Q: One lysine on the target, small ribosomal subunit protein uS17, is ringed by three acidic side chains of the starting antibody.

The target sequence is: MTADRNMRRTVVGRVVSDKMDKTIVVLVETYKTHPLYGKRMKFSKKFKAHDENNTAKVGDIVEIMETRPLSKDKRFRLVRIVEEAVIV

The starting antibody Fv is: VH: QVQLVQSGAEVKKPGASVKVSCKGSGYYYLNYDDHWVRQAPGQRLEWIGEIDLLFDFLYYNQKFKGRVTLTVDISASTAYMELSSLRSEDTAVYYCARSNNIFSEADNFDVWGQGTLVTVSS VL: DVVMTQSPLSLPVTPGEPASISCRSSQSLLDSNGNNLLNWYLQKPGQSPQLLIYGASNRFSGVPDRFSGSGSGTDFTLKISRVEAEDVGVYYCMQTLQRPYTFGQGTKVEIK

Co-folded model of the target and the binder:
């Protein structure tokens, strides 16, 4: 019930920037056939999320949840790291 | 438990409209597209269209253009398919299905609703 | 629209024996990245379809390893190495390269 409600306010994506203090950029991607061209196209959207303890690193798969605005462009917060980046 | 639960069966007269609901639970709702598929008696599966809230993508099979409307209520994790100007050949089981946005390079319908029988008869 | 053609349309099998289902598309299903955009579904009697294979050859999580997919371009095959009673139902291929997405006619697998 409560967990299910939180899931609909939550997005899972990959961290693509951890350069800012207490802020990460999370990328969500998909592929769609473009309706006009019939060509397979990549669609993406980036979200700025608050990471209070600077826990997440580029490449991590993270869960972020919609929150009240923390700044002009930051409307999400890090909930947890779902999968840590593979370091080679 | 991941599931899609659809509204109950409907009986309609020709010319009426039907609105089928599909409630998703147990997963990150915004990370999945909603798709609609129907199956008329003795016929193959037929794709109706899709709606993707995260990327604002909406596409209808041209066969249904002008008669179908897909919407989503995010706060209720519920997708809706409305089909207007019903005809007897619209009698079918209507399914919703989800597709993963992040972990697949192409649509695959990994979870389906239980189906909603819509009967159009005079 | 991409036309999907399955054969056979009816496939009676003896339990324990292999089964093979063919799916052919009217155009190549290879995308610009070299992926084959072809899925296989099973619709058991009285149930919704369930995903078996995606990308022509990738077994979906929880699907028994007796199911395998192969093929590329326009010709695809689903194989069941040893048919079990629970495998009865209608098998559909579906292409996702071009909208509208289209399905084959279905192949009804049943125990003879």
């Amino acid at each position: 019930m409560t967990a299910d409600r939180n899931m609909r306010r939550t997005v899972v994506g990959r961290v693509v920037s951890d350069k800012m203090d207490k802020t990460i950029v999370v990328l969500v991607e998909t592929y769609k056939t473009h309706p006009l061209y019939g060509k397979r196209m990549k669609f993406s959207k980036k979200f700025k999320a608050h990471d209070e303890n600077n826990t997440a690193k580029v490449g991590d798969i993270v869960e972020i949840m919609e929150t009240r605005p923390l700044s002009k462009d930051k409307r999400f917060r890090l909930v947890r790291i779902v999968e840590e980046a593979v370091i080679v | 438990q991941v599931q899609l639960v659809q509204s109950g069966a409907e009986v309609k007269k020709p010319g009426a409209s039907v609105k089928v609901s599909c409630k998703g639970s147990g997963y990150y709702y915004l990370n999945y597209d909603d798709h609609w598929v129907r199956q008329a008696p003795g016929q193959r599966l037929e794709w109706i269209g899709e709606i993707d809230l995260l990327f604002d993508f909406l596409y209808y099979n041209q066969k249904f253009k002008g008669r179908v409307t897909l919407t989503v209520d995010i706060s209720a994790s519920t997708a809706y398919m409305e089909l207007s100007s019903l005809r007897s050949e619209d009698t079918a089981v209507y399914y919703c299905a989800r597709s993963n946005n992040i972990f697949s390079e192409a649509d695959n319908f990994d979870v389906w609703g239980q189906g909603t029988l819509v009967t159009v008869s005079s | 629209d991409v036309v999907m053609t399955q054969s056979p349309l009816s496939l009676p099998v003896t339990p324990g024996e292999p089964a093979s289902i063919s799916c052919r598309s009217s155009q190549s299903l290879l995308d610009s990245n070299g992926n084959n955009l072809l899925n296989w579904y099973l619709q058991k009697p009285g149930q919704s379809p369930q995903l078996l294979i995606y990308g022509a050859s990738n077994r979906f999580s929880g699907v028994p390893d007796r199911f395998s997919g192969s093929g590329s371009g326009t010709d695809f095959t689903l194989k069941i190495s040893r048919v079990e009673a629970e495998d009865v139902g209608v098998y559909y291929c579906m292409q996702t390269l071009q909208r509208p997405y289209t399905f084959g006619q279905g192949t009804k697998v049943e125990i003879k």

How should I read the comparisons?

A: Every structure and binding outcome here is computed, and none is measured. H: and L: mark the antibody's heavy and light chains, each numbered sequentially, and unprefixed residues are the target's. Each design is made from the best so far, the incumbent, and compared with it.

Q: Take H:Tyr28 to Lys, H:Leu30 to Trp and L:Ser32 to Met. The tyrosine rests on Met7, Thr10 and Val12 and hydrogen-bonds to Glu63 and Arg80, the leucine meets Val11, and the serine grazes Arg40. Is affinity likely to rise or fall?

A: It is predicted to fall. No reliable pose emerges, so contacts cannot show which mutation is responsible.

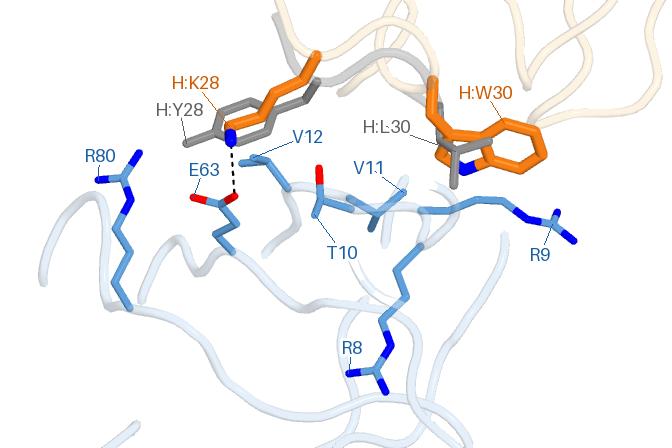
H:Tyr28 to Lys and H:Leu30 to Trp near Val11 and Glu63, with old side chains gray, new ones orange and target residues blue. Throughout, dashed lines are the polar contacts of just the one model drawn; the text counts only contacts that most of the models share.

Q: Would H:Glu105 to Val, replacing a salt bridge to Arg40, outcompete the incumbent?

A: Plausibly not; they are evenly matched in prediction. Valine only brushes Tyr31 and Arg40, so the bridge seems dispensable.

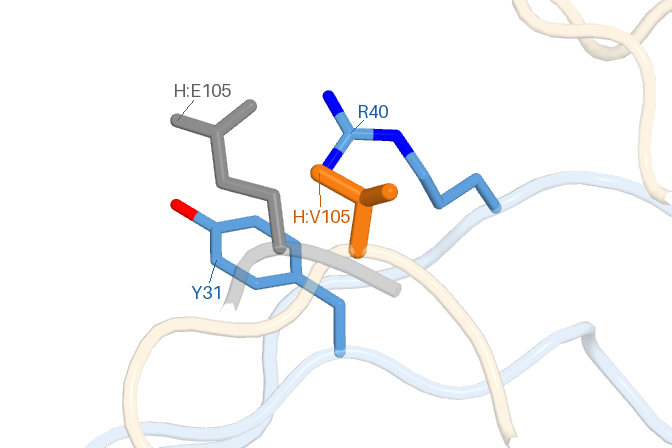
H:Glu105 to Val beside Tyr31 and Arg40.

Q: H:Asn31 lies against Val11 and Val12, bonding to the latter's backbone, while L:Asn33 skims Arg40. Do H:Asn31 to Arg and L:Asn33 to Asp improve or worsen binding?

A: They worsen predicted binding. The pose is uncertain, though arginine may be too long for a spot so near the target's backbone.

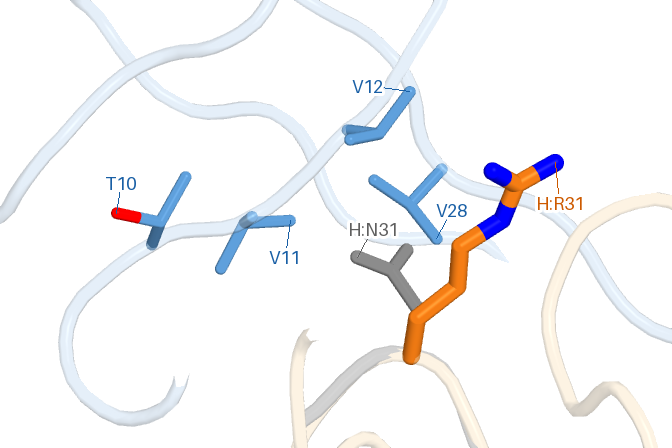
H:Asn31 to Arg, laid onto the incumbent's pose, near Val11 and Val12.

Q: Assess H:Tyr29 to Ser with L:Arg99 to Asn. The tyrosine leans on Arg8; the arginine bonds to the Thr33 backbone, close to the similarly charged Lys32.

A: A large affinity gain is predicted, and this becomes the incumbent. Serine lightly touches Thr10 and Val11, and asparagine has no lasting contact. The pose shifts, and H:Tyr28 trades packing on Met7 and Thr10 for a backbone-to-backbone hydrogen bond with Thr10. A smaller side chain may let the loop settle along that strand, but neither mutation is tested alone.

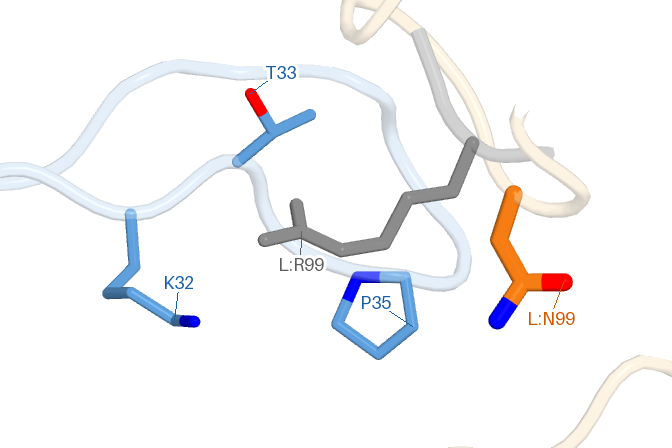
L:Arg99 to Asn near Lys32, Thr33 and Pro35.

Q: Would H:Phe55 to Tyr with L:Asn99 to Val beat that? The phenylalanine covers Thr30, Phe43, Ser44 and Lys45; the asparagine has no steady partner.

A: Plausibly not; the predictions are level. Tyrosine adds hydrogen bonds to Thr30 and the Phe43 backbone, and valine meets Thr33. The bonds may only repay the cost of taking a hydroxyl out of water.

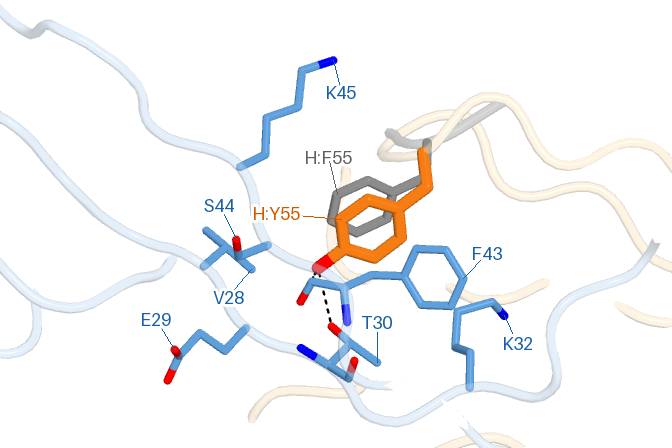
H:Phe55 to Tyr against Thr30, Phe43 and Ser44.

Q: Do H:Ser29 to Tyr, H:Asn101 to Ser and H:Glu105 to Val help or hurt? Currently the serine grazes Thr10 and Val11, the asparagine sits on Thr30, and the glutamate skims Tyr31 and Arg40.

A: They greatly hurt predicted binding, leaving no dependable pose. The valine is neutral by itself in the starting design, so suspicion falls on the restored tyrosine or the shortened H:Asn101.

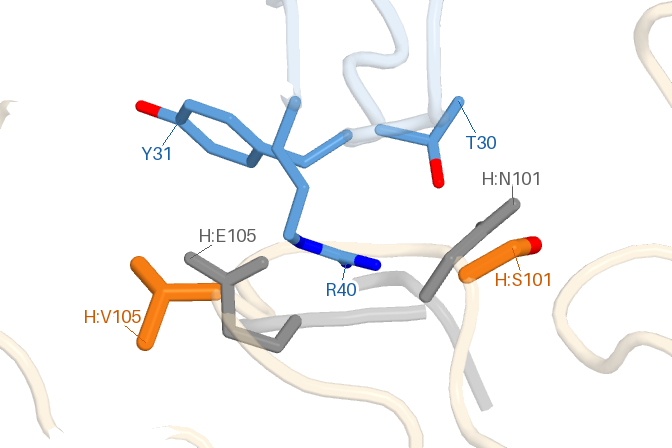
H:Glu105 to Val and H:Asn101 to Ser near Thr30, Tyr31 and Arg40.

Q: Assess H:Leu30 to Met, L:Thr96 to Ser and L:Leu97 to Glu. H:Leu30 contacts Arg9, Val11 and Phe47 and pairs with the Thr10 backbone. Both light-chain residues brush Thr33, and the threonine also Arg40.

A: Affinity is expected to drop. Methionine keeps the backbone bond but misses Phe47, the light-chain contacts stay faint, and H:Glu50 loses its bridge to Lys32. Branched leucine may fit this patch better.

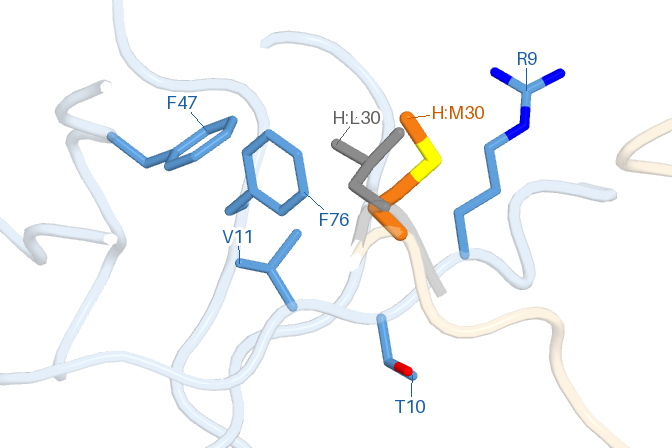
H:Leu30 to Met among Arg9, Val11 and Phe47.

Q: H:Ile102, in the third heavy-chain loop, rests on Val12. Would H:Ile102 to Phe outcompete the incumbent?

A: Yes, it is predicted to, and it becomes the incumbent. The ring spans Val12, Gly13 and Ile61, and neighboring H:Phe103 also reaches Val12. The larger side chain probably buries more of this nonpolar surface.

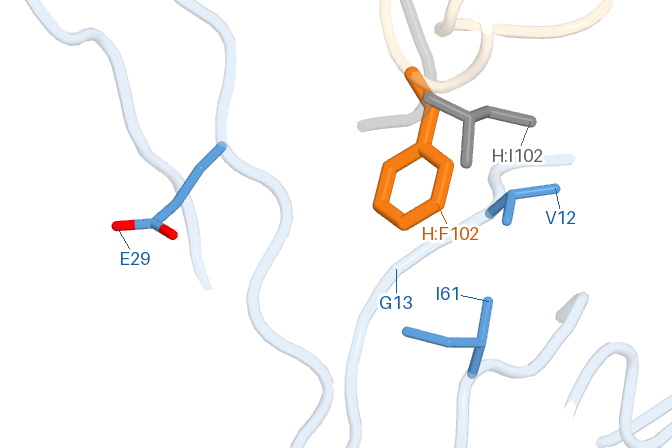
H:Ile102 to Phe over Val12, Gly13 and Ile61.

Q: Do H:Tyr27 to Glu, H:Leu54 to Asp and L:Leu37 to Ile improve or worsen binding? The tyrosine touches Thr10 and Met65, H:Leu54 lies on Val28, Lys45 and Phe47, and L:Leu37 meets Thr33.

A: Modelled binding is far worse. Glutamate loses Met65, isoleucine moves to Arg40, and aspartate gives up the packing for a salt bridge to Lys45. Charge seems a poor substitute for nonpolar contact here.

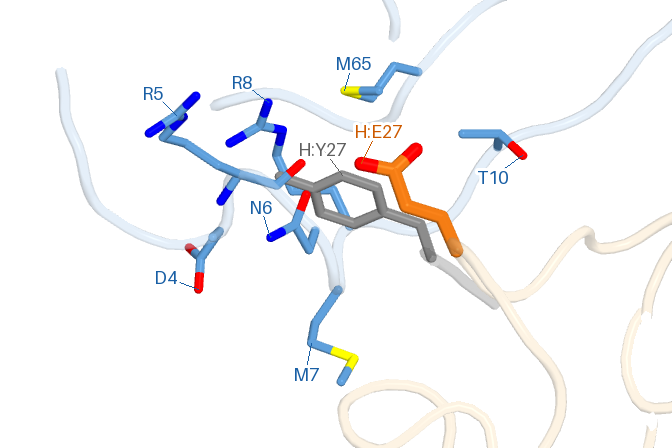
H:Tyr27 to Glu near Arg8, Thr10 and Met65.

Q: Is affinity likely to rise or fall with H:Glu105 to Tyr and L:Asn99 to Leu? In this incumbent, the glutamate bridges to Arg40 and the asparagine grazes Pro35.

A: Likely neither; predicted affinity holds. Tyrosine lies against Tyr31, and leucine against Thr33 and Pro35. Both positions appear tolerant.

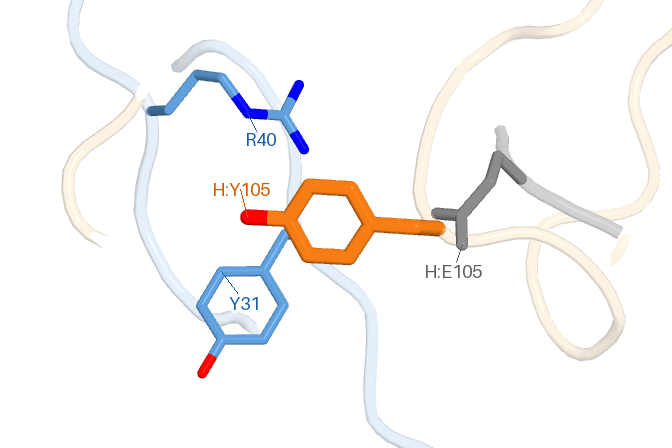
H:Glu105 to Tyr near Tyr31 and Arg40, with the incumbent laid onto the new pose.

Q: H:Asn108 makes no stable target contact. Would H:Asn108 to Ala win out?

A: Plausibly not; the computed result is a tie. Alanine has no steady contact either, which may explain it, although salt bridges rearrange elsewhere.

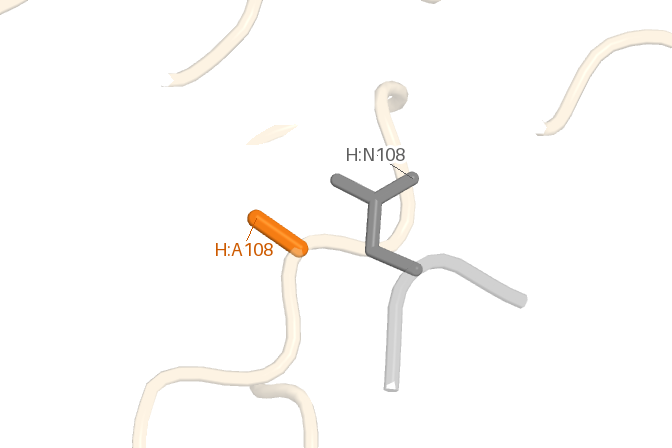
H:Asn108 to Ala, with no target residue near enough to draw.

Q: Do H:Leu30 to His, H:Phe57 to Thr and H:Asn101 to Ser help or hurt? The leucine runs along Arg9 to Val11, the phenylalanine covers Lys32 and Phe43, and the asparagine meets Thr30.

A: Predicted binding suffers badly. The pose shifts, histidine loses the packing and the Thr10 backbone bond, threonine misses Phe43, and serine scarcely reaches Thr30. Loosening all three heavy-chain loops probably compounds the damage.

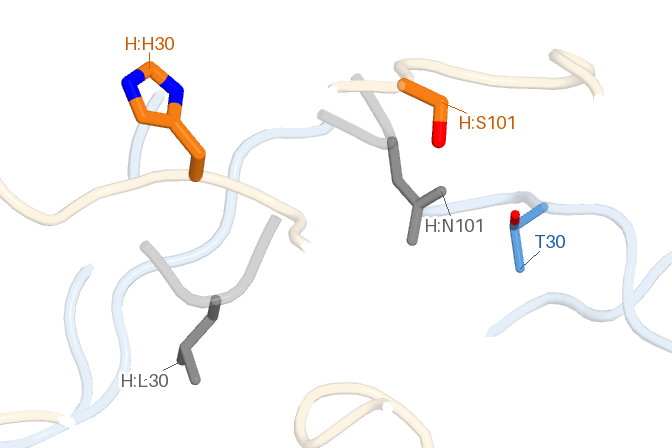
H:Leu30 to His and H:Asn101 to Ser with Thr30, the incumbent laid onto the new pose.

Q: Assess H:Leu54 to Gln with H:Glu105 to Gln. The leucine sits against Val28, Lys45 and Phe47, and the glutamate pairs with Arg40.

A: A loss of affinity is expected. H:Gln54 keeps only a backbone hydrogen bond to Lys45, and H:Gln105 disengages. Since other designs tolerate losing the glutamate, the missing leucine packing is the likelier cause.

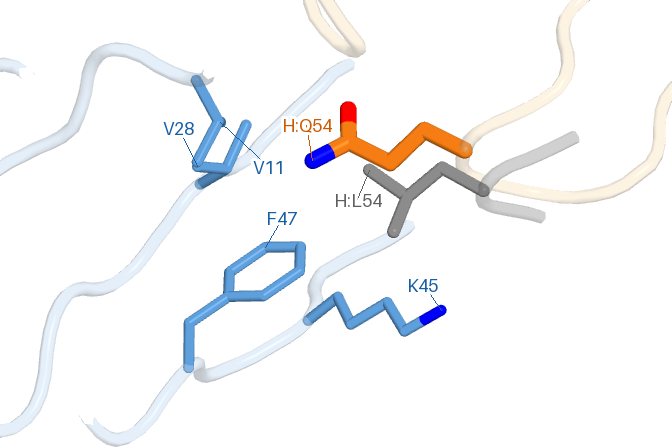
H:Leu54 to Gln beside Val28, Lys45 and Phe47.

Q: Would H:Asp33 to Val, H:Asn108 to Ala and L:Asn99 to Arg outcompete the incumbent? The aspartate bridges to Lys32, H:Asn108 has no steady partner, and L:Asn99 skims Pro35.

A: Yes, the prediction favors them, and all three carry forward. Valine just reaches Lys32, alanine stays clear, and arginine again bonds to the Thr33 backbone. Lys32 also loses H:Glu50 but gains H:Asp52 and H:Asn101. It may need only one acidic partner, making extra carboxylates costly to bury. The alanine is neutral alone, and the other two mutations cannot be separated.

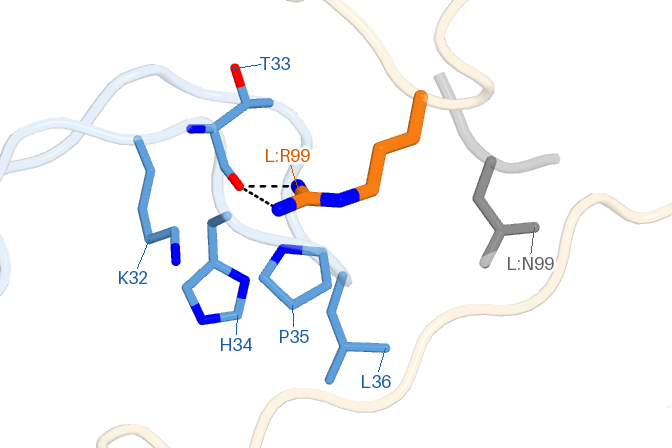
L:Asn99 to Arg near Lys32, Thr33 and Pro35.

Q: H:Tyr28 now holds Thr10 backbone to backbone. Does H:Tyr28 to Gln improve or worsen binding?

A: It worsens modelled binding. That bond survives, while H:Asp107 loses a bridge to Arg40 elsewhere. The local contacts do not explain the result.

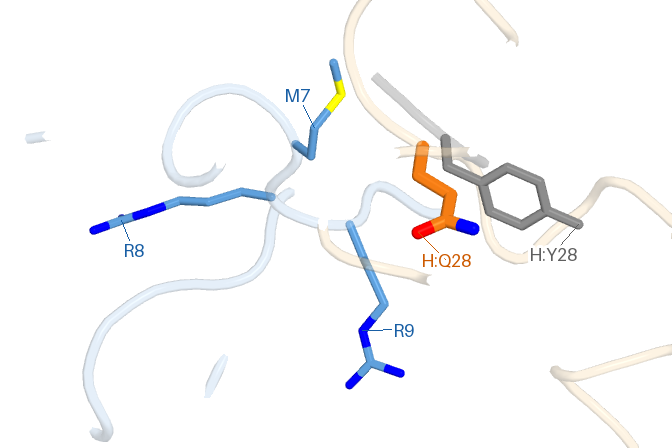
H:Tyr28 to Gln near Met7, Arg8 and Arg9.

Q: Assess H:Tyr28 to Met, at that same backbone pairing, with L:Asp31 to Lys, where the aspartate forms a salt bridge with Arg40.

A: A large affinity loss is predicted. Methionine keeps the backbone bond, but lysine puts a positive charge beside Arg40, and H:Asn101 lets go of Thr30. Repulsion is a plausible cause, though losing the tyrosine may contribute.

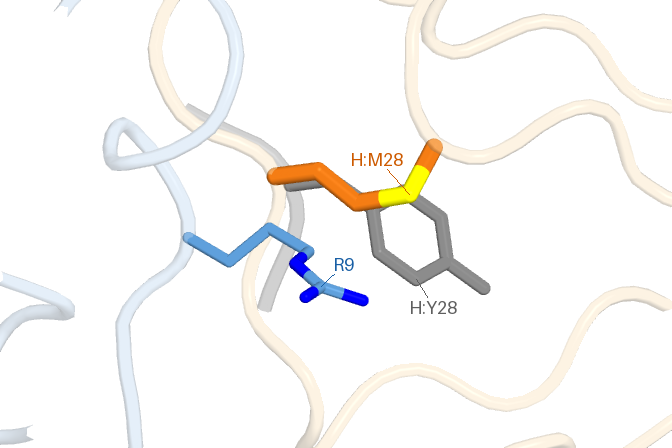
H:Tyr28 to Met beside Arg9.

Q: H:Asn101 rests on Thr30 and hydrogen-bonds to both it and Lys32. Would H:Asn101 to Pro beat the incumbent?

A: No, it is predicted to lose. Proline only brushes those residues, probably because it lacks both a backbone NH and a polar side chain, and constrains the loop.

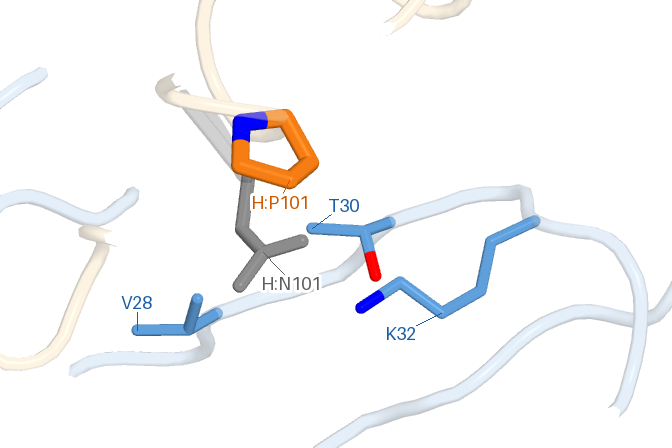
H:Asn101 to Pro near Val28, Thr30 and Lys32.

Q: Which design comes out best overall?

A: The one carrying H:Tyr29 to Ser, H:Asp33 to Val, H:Ile102 to Phe and H:Asn108 to Ala, with L:Arg99 restored. Its predicted binding is far better than the start's, and its interface is modelled with confidence.

Its sequence is: VH: QVQLVQSGAEVKKPGASVKVSCKGSGYYSLNYVDHWVRQAPGQRLEWIGEIDLLFDFLYYNQKFKGRVTLTVDISASTAYMELSSLRSEDTAVYYCARSNNFFSEADAFDVWGQGTLVTVSS VL: DVVMTQSPLSLPVTPGEPASISCRSSQSLLDSNGNNLLNWYLQKPGQSPQLLIYGASNRFSGVPDRFSGSGSGTDFTLKISRVEAEDVGVYYCMQTLQRPYTFGQGTKVEIK

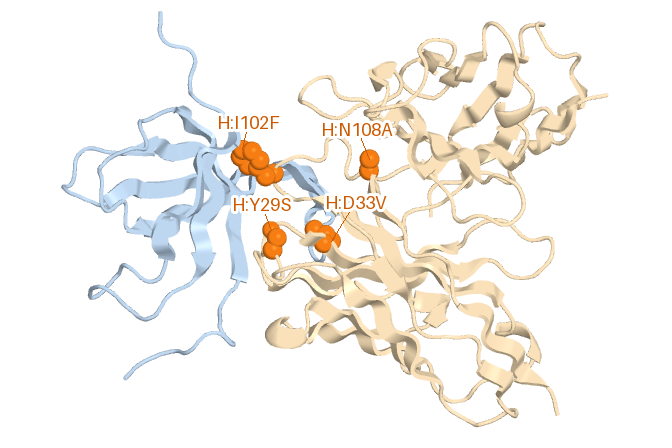
The final complex, target pale blue and antibody pale orange, with side chains that differ from the start as orange spheres.

Q: What does this target want from a binder?

A: The predictions favor backbone pairing with Thr10 through H:Tyr28 and H:Leu30, a small H:Ser29 between them, and H:Asn31 bonding to the Val12 backbone. They favor nonpolar cover on the strands: H:Leu30 and H:Leu54 around Phe47, aromatic rings at H:55 and H:57 by Phe43, H:Tyr27 on Met65, and H:Phe102 over Val12 and Ile61. A few polar partners complete the site, with H:Asp52 and H:Asn101 at Lys32, and L:Asp31 and H:Asp107 at Arg40. H:105, H:108 and L:99 look permissive.

They disfavor glutamine at H:28 and proline at H:101. On the less direct evidence of combined mutations, they also disfavor bulk at H:29 or H:31, replacing H:Leu30, polar residues at H:54, and a positive charge facing Arg40.